The target is a cupin from Pandoraea.

Target sequence: MTASSTPSLITFAPAQAGEAIFDHPAEARRVSGNPQRVTRPFYTDALGEFDCGEWTCEPGAWCIAFGPHRQEYFSIIEGRIRISDLEGNASEFGPGDACVIPAGFEGVFEVVEPVRKHFVMFERKAT

Starting nanobody, numbered sequentially rather than by an antibody scheme: QVQLQESGGGLVQAGGSLRLSCAASGTISRIGVMGWYRQAPGKEREFVATITWNGFTYYADSVKGRFTISRDNAKNTVYLQMNSLKPEDTAVYYCAVRLFGVFDSWYWGQGTQVTVSS

The predicted pose of the binder on its target:
Amino acid sequence: MTASSTPSLITFAPAQAGEAIFDHPAEARRVSGNPQRVTRPFYTDALGEFDCGEWTCEPGAWCIAFGPHRQEYFSIIEGRIRISDLEGNASEFGPGDACVIPAGFEGVFEVVEPVRKHFVMFERKAT
Amino acid sequence: QVQLQESGGGLVQAGGSLRLSCAASGTISRIGVMGWYRQAPGKEREFVATITWNGFTYYADSVKGRFTISRDNAKNTVYLQMNSLKPEDTAVYYCAVRLFGVFDSWYWGQGTQVTVSS
């Protein structure tokens, strides 16, 4: 057995980030542009239910659809985004604002100004 | 897309040791969790051990103290050192990988047989 130890805090210091992940929204989901997204992971729990890190994105928009067990908290550090639901209701978020995208949410995620956010994605592992 | 190649299975005497390896290739920049599951004949696939890209580990109670998981991020390879093997450890062992930020996309290897004789 590996000896149990109390885990250290994970700070969002650059030295603690994992390798940057570069991607783009899937073509079928794009609404405007083809923005590059950069994810800097800071922590993943051992069961794979809890991911957090820092994320940046160029201006652009794409459809999102969260499954029944996936939720996201984020706070905006820089830039501006707009999230709209399928009924056309929209909310904007800028520096200092926070949001939860709840399970089952569908809509459009738009980056209005180049954005940097801290995020936590949680998804209960089905058993 | 991630492809997984397991190796290291085989037949071993009870009390012996084996080391499993699993190398990931393909689109691997997002690998957050690597691990091992196993399935014995007539039973459901069960969790064995996982390790995250930053080194956190989790073990099933049945293997704690006997099995050690480790990971080489540069090679995107996960290892399972299996010591003090028992006949009840006999199973097909599957490598499993989950991508960071993509919770429903576990990738699975083909499996490698481990047989522990008494």

All structures and binding effects described here are predictions, and none has been measured.

## Round 1: Positions 52, 56 and 57

The starting nanobody, the first reference, receives T52->G, F56->I and T57->V in CDR2. T52 grazes target residues 44 to 46, F56 lies against target I10 and Y43, and T57 has no stable contact.

The variant scores below the reference and has no reliable pose. Losing the aromatic ring at 56 may matter, but the three effects cannot be separated.

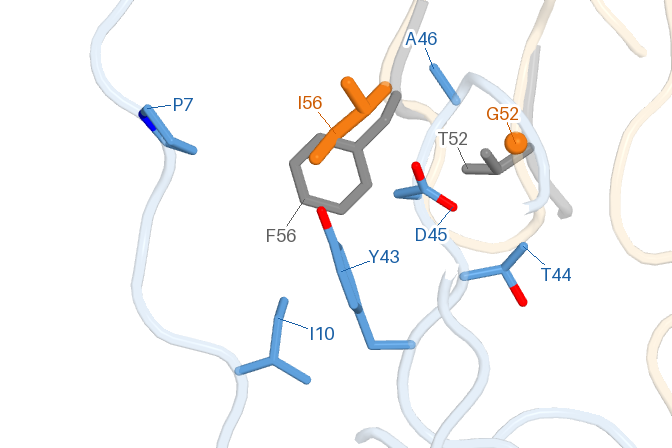
F56->I and T52->G overlaid on the reference pose near target I10, Y43 and T44, with old side chains gray, new ones orange and target residues blue. Each close-up shows one of several predicted models, with close polar atoms joined by dashes; the description keeps to bonds found in a majority of the models.

## Round 2: Position 53

W53->F changes a CDR2 residue that rests on target A17, G18, P41 and F42 and hydrogen-bonds to target T44.

The modelled interaction gets much stronger, and this becomes the reference. F53 gives up A17 and the hydrogen bond but now packs against target Y43 and T44. Binder N54 gains a hydrogen bond to the backbone of target F42, and binder R98 a salt bridge to target E123. The smaller ring probably lets the loop settle better against this strand.

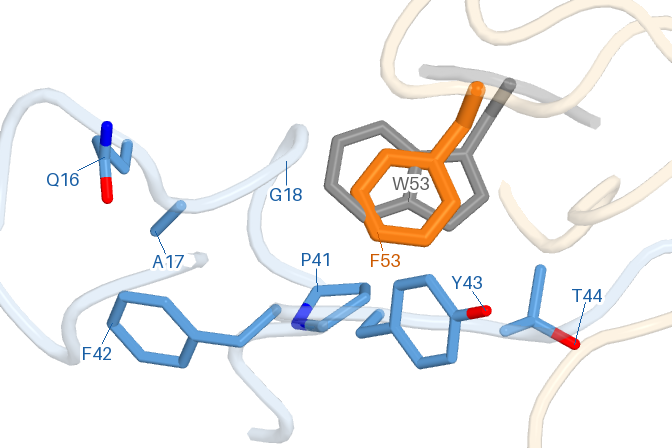
W53->F beside target G18 and P41 to T44.

## Round 3: Positions 56, 100 and 101

This round combines F56->P with F100->I and G101->L in CDR3. F56 touches target I10 and Y43, while F100 covers a broad patch including target I21, P41 and F119. The backbone of G101 hydrogen-bonds to target D51.

The calculation strongly disfavors the set and yields no dependable pose. Removing aromatic packing from two loops at once is a plausible cause.

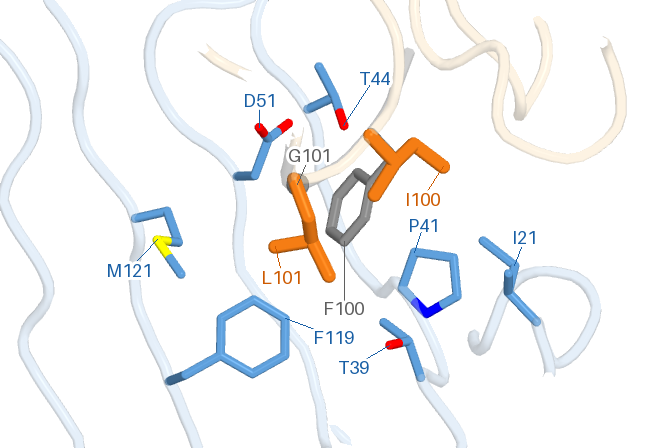
F100->I and G101->L near target I21, P41, D51 and F119.

## Round 4: Positions 30, 56 and 101

The substitutions are R30->S, F56->Q and G101->D. In CDR1, R30 leans on target I21 and pairs with target D23. F56 and G101 have the contacts just described.

The predicted effect is strongly negative, and the binder's placement is uncertain. An aspartate at 101 could repel target D51, and glutamine may replace the ring at 56 poorly.

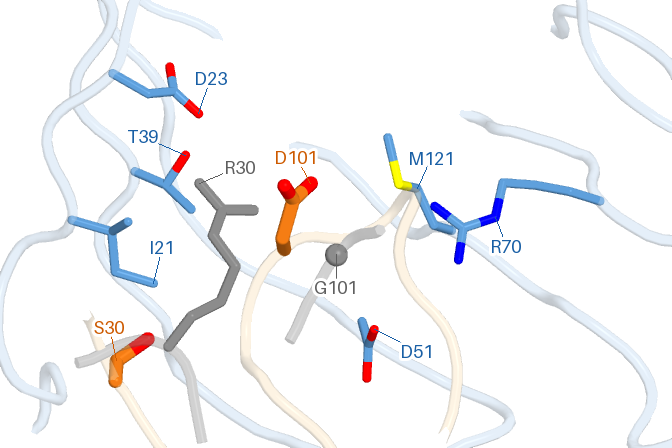
G101->D and R30->S overlaid on the reference pose near target I21, D23 and D51.

## Round 5: Positions 98, 100 and 103

CDR3 receives R98->G, F100->M and F103->P. R98 forms salt bridges with target D51 and E123, F100 sits on the patch around target P41, and F103 contacts target F66 and R70.

The variant scores far below the reference, with no trustworthy pose. The loop loses a positive charge and both rings, and any of these losses could be responsible.

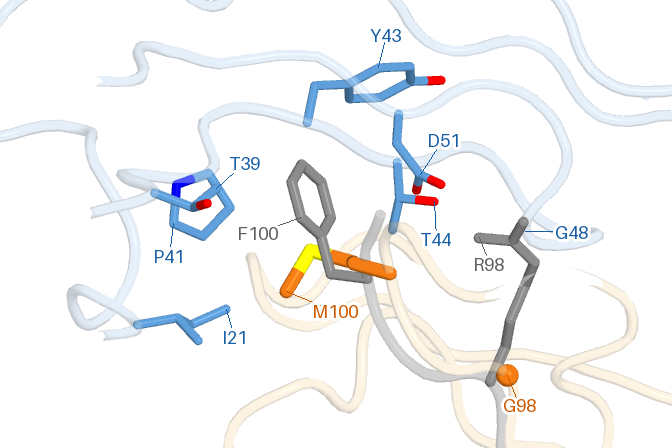
F100->M and R98->G near target I21, P41, G48 and D51.

## Round 6: Positions 54, 57 and 103

Here N54->S and T57->V accompany F103->L. N54 hydrogen-bonds to the backbone of target F42, T57 has no lasting partner, and F103 rests against target F66 and R70.

Together they are predicted to impair binding severely, leaving the pose unresolved. Serine may be too short to keep the bond that N54 makes, though it is not tested alone.

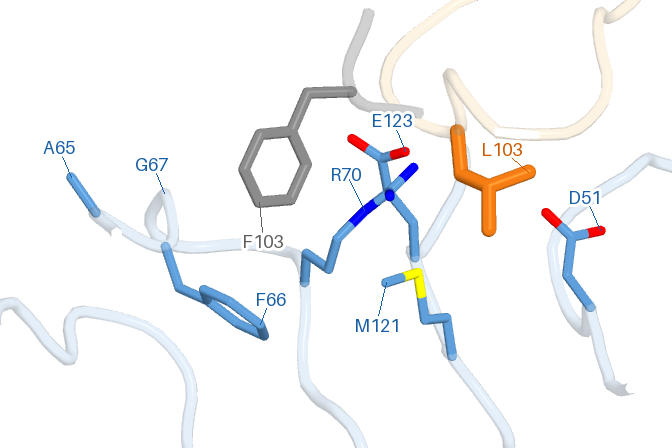
F103->L overlaid on the reference pose near target F66 and R70.

## Round 7: Position 52

T52->H replaces a small CDR2 side chain that packs against target T44.

The modelled interaction gets much weaker, and no convincing pose emerges. Because this is the only substitution, the loss belongs to histidine, whose ring is probably too bulky so close to the target strand.

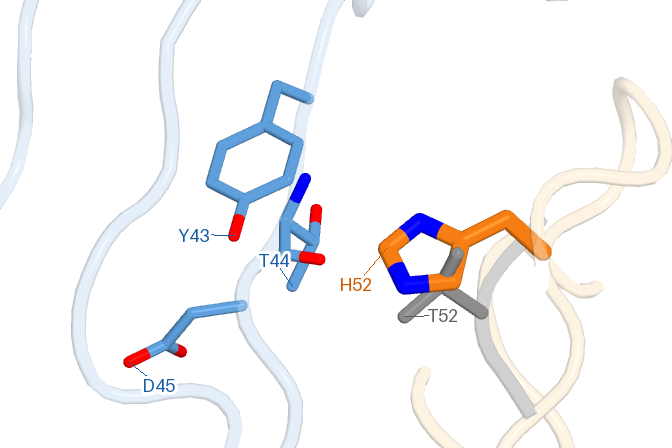
T52->H beside target Y43, T44 and D45.

## Round 8: Position 101

G101->L adds a side chain where the binder meets target D51 through a backbone hydrogen bond.

The variant scores about level with the reference and is not kept. L101 retains that bond and packs against target D51, F119 and M121. Meanwhile binder R98 loses its salt bridge to target E123, and other contacts shift. Leucine evidently fits, but these rearrangements may cancel its benefit.

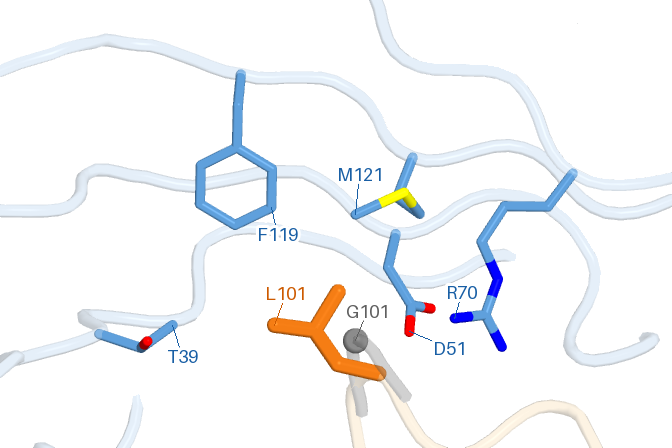
G101->L near target D51, F119 and M121.

## Round 9: Position 58

Y58->E exchanges a CDR2 ring lying on target A46 for an acidic side chain.

The calculation favors the substitution, and the variant becomes the reference. E58 only brushes target A46 and L47, and binder W106 loses contact with target K125. These contacts do not explain the gain.

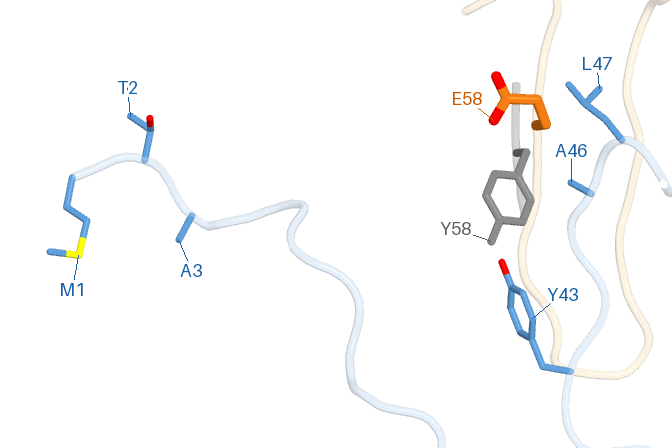
Y58->E near target A46 and L47.

## Round 10: Positions 32, 100 and 103

G32->D in CDR1 comes with F100->G and F103->Y. G32 lightly touches target T44, F100 spans target I21, P41, F119 and their neighbors, and F103 meets target F66 and R70.

The result scores far below the reference and cannot be placed with confidence. Deleting the side chain at 100 probably leaves a large gap, although the other substitutions may contribute.

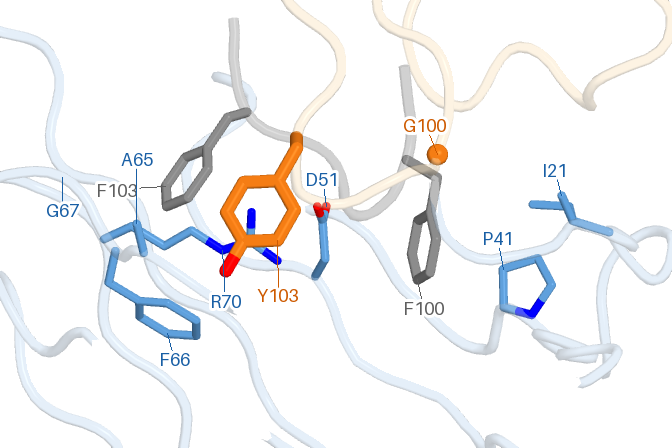
F103->Y and F100->G overlaid on the reference pose near target I21, P41, F66 and R70.

## Round 11: Positions 30, 53 and 101

All three loops change, through R30->M, F53->V and G101->T. R30 pairs with target D23, F53 covers target G18 and P41 to T44, and G101 bonds to target D51.

The combination is strongly disfavored by the calculation, and its pose is unreliable. One possible reason is that valine cannot cover the surface occupied by the F53 ring.

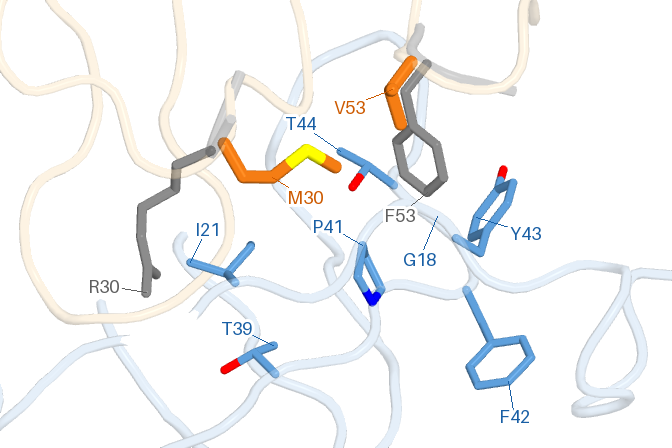
R30->M and F53->V near target G18, I21 and P41 to T44.

## Round 12: Positions 32, 103 and 105

This variant carries G32->L, F103->Y and S105->G. G32 just reaches target T44, F103 lies against target F66 and R70, and S105 in CDR3 makes no consistent contact.

The predicted effect is large and negative, with no settled pose. As in round 10, a much larger residue at 32 accompanies tyrosine at 103, so either could be at fault.

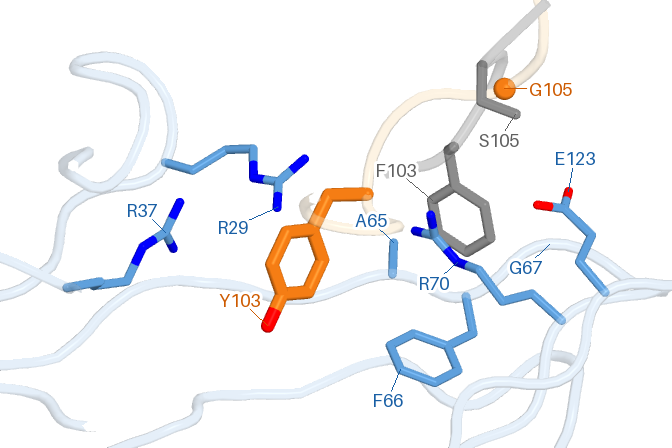
F103->Y and S105->G near target F66, R70 and E123.

## Round 13: Positions 30, 52 and 104

R30->S and T52->S are joined by D104->R in CDR3. R30 contacts target I21 and D23, T52 packs against target T44 and A46, and D104 skims the like-charged target E123.

The set is predicted to improve binding and becomes the reference. R104 forms a salt bridge with target E123 and a hydrogen bond to the backbone of target R124. S52 and binder N54 both gain hydrogen bonds to the backbone of target T44. S30 keeps target I21 but loses the salt bridge. The charge reversal and the new bonds plausibly outweigh that loss, though no substitution can be credited alone.

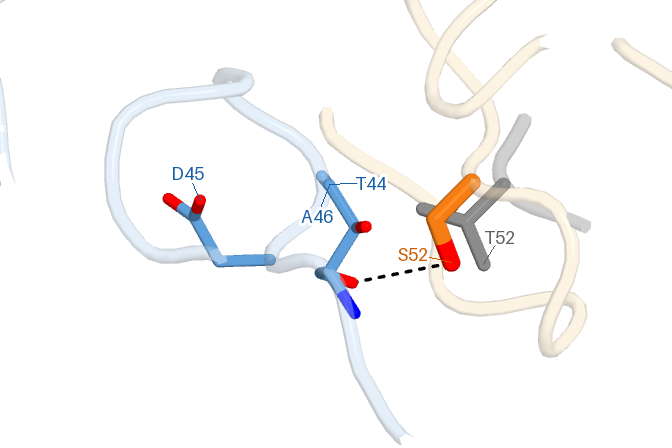
T52->S beside target T44, D45 and A46.

## Round 14: Position 53

F53->I puts a branched aliphatic residue in place of the ring covering target G18 and P41 to T44.

The modelled interaction gets weaker, and F53 stays. I53 retains only a glancing contact with target T44. Taken with round 2, this suggests that shape matters as well as hydrophobicity: a phenyl ring suits the site better than either isoleucine or the larger tryptophan.

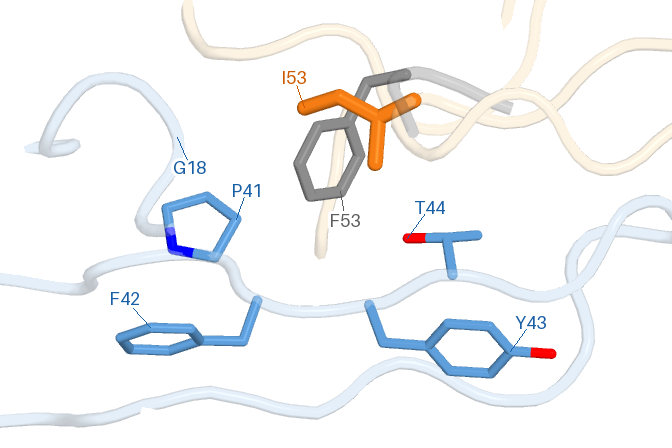
F53->I beside target G18 and P41 to T44.

## Round 15: Positions 32, 33 and 101

G32->A and V33->L in CDR1 are combined with G101->L. G32 and V33 make only faint contact around target T44, and G101 has its backbone bond to target D51.

The variant scores above the reference and replaces it. A32 packs against target T44, and L33 against target T44 and A46. L101 again reaches target F119 and M121, and adds a backbone hydrogen bond to target R70. Since G101->L alone was neutral in an earlier background, the gain may come from the snugger CDR1 or from the combination.

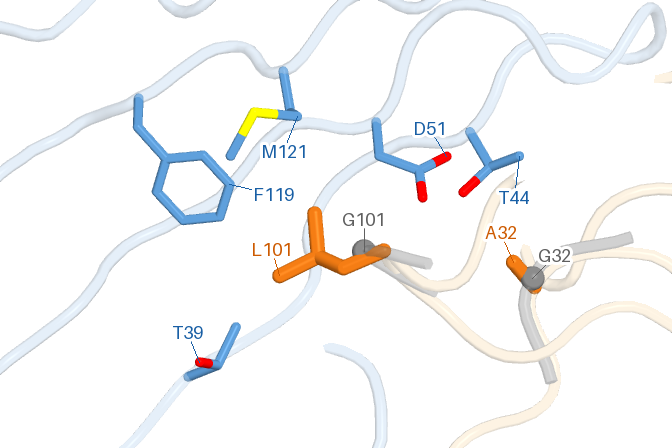
G101->L and G32->A near target T44, D51, F119 and M121.

## Round 16: Positions 29, 33 and 100

The substitutions are S29->G and L33->V in CDR1, plus F100->Y. S29 rests on target I21, L33 on target T44 and A46, and F100 on the patch that includes target C52 and F119.

The variant scores far below the reference. G29 and V33 make only marginal contact. Y100 hydrogen-bonds to the backbone of target C52 but no longer packs against C52 or F119, and binder L101 loses its hold on target D51. Looser CDR1 packing and a hydroxyl that shifts CDR3 could both contribute.

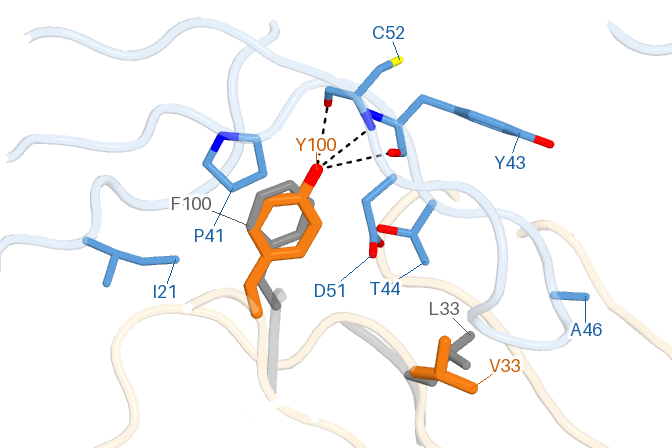
F100->Y and L33->V near target P41, T44, A46 and C52.

## What the predictions favor

The best design comes from round 15 and carries R30->S, G32->A, V33->L, T52->S, W53->F, Y58->E, G101->L and D104->R. It scores far above the starting nanobody, and its interface is predicted with confidence.

Final sequence: QVQLQESGGGLVQAGGSLRLSCAASGTISSIALMGWYRQAPGKEREFVATISFNGFTEYADSVKGRFTISRDNAKNTVYLQMNSLKPEDTAVYYCAVRLFLVFRSWYWGQGTQVTVSS

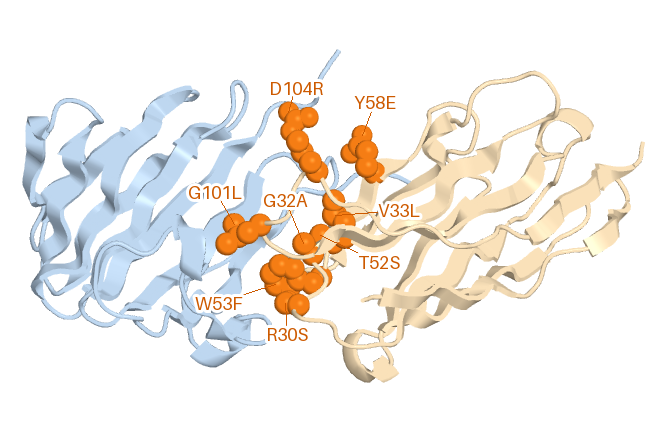
The whole final complex, with the target pale blue, the binder pale orange and side chains that differ from the start as orange spheres.

The predictions favor a binder that fits closely along target P41 to A46. The clearest preference is for phenylalanine at binder position 53. Beside it, a small serine at 52, N54 and T50 hydrogen-bond to the target backbone, while A32 and L33 fill in around target T44. Glutamate is favored over tyrosine at 58, for unclear reasons.

In CDR3, the favored design places F100 and L101 on the largely hydrophobic surface of target I21, P41, F119 and M121. Arginines at 98 and 104 complement the acidic target D51 and E123. Phenylalanines at 56, 100 and 103 appear worth keeping, since every variant replacing one scores lower, though always with other substitutions present.

The best-supported choices to avoid are histidine at 52 and isoleucine or tryptophan at 53. Evidence from combined substitutions also suggests caution with large residues at 32, tyrosine at 100, and negative charge facing target D51 or E123.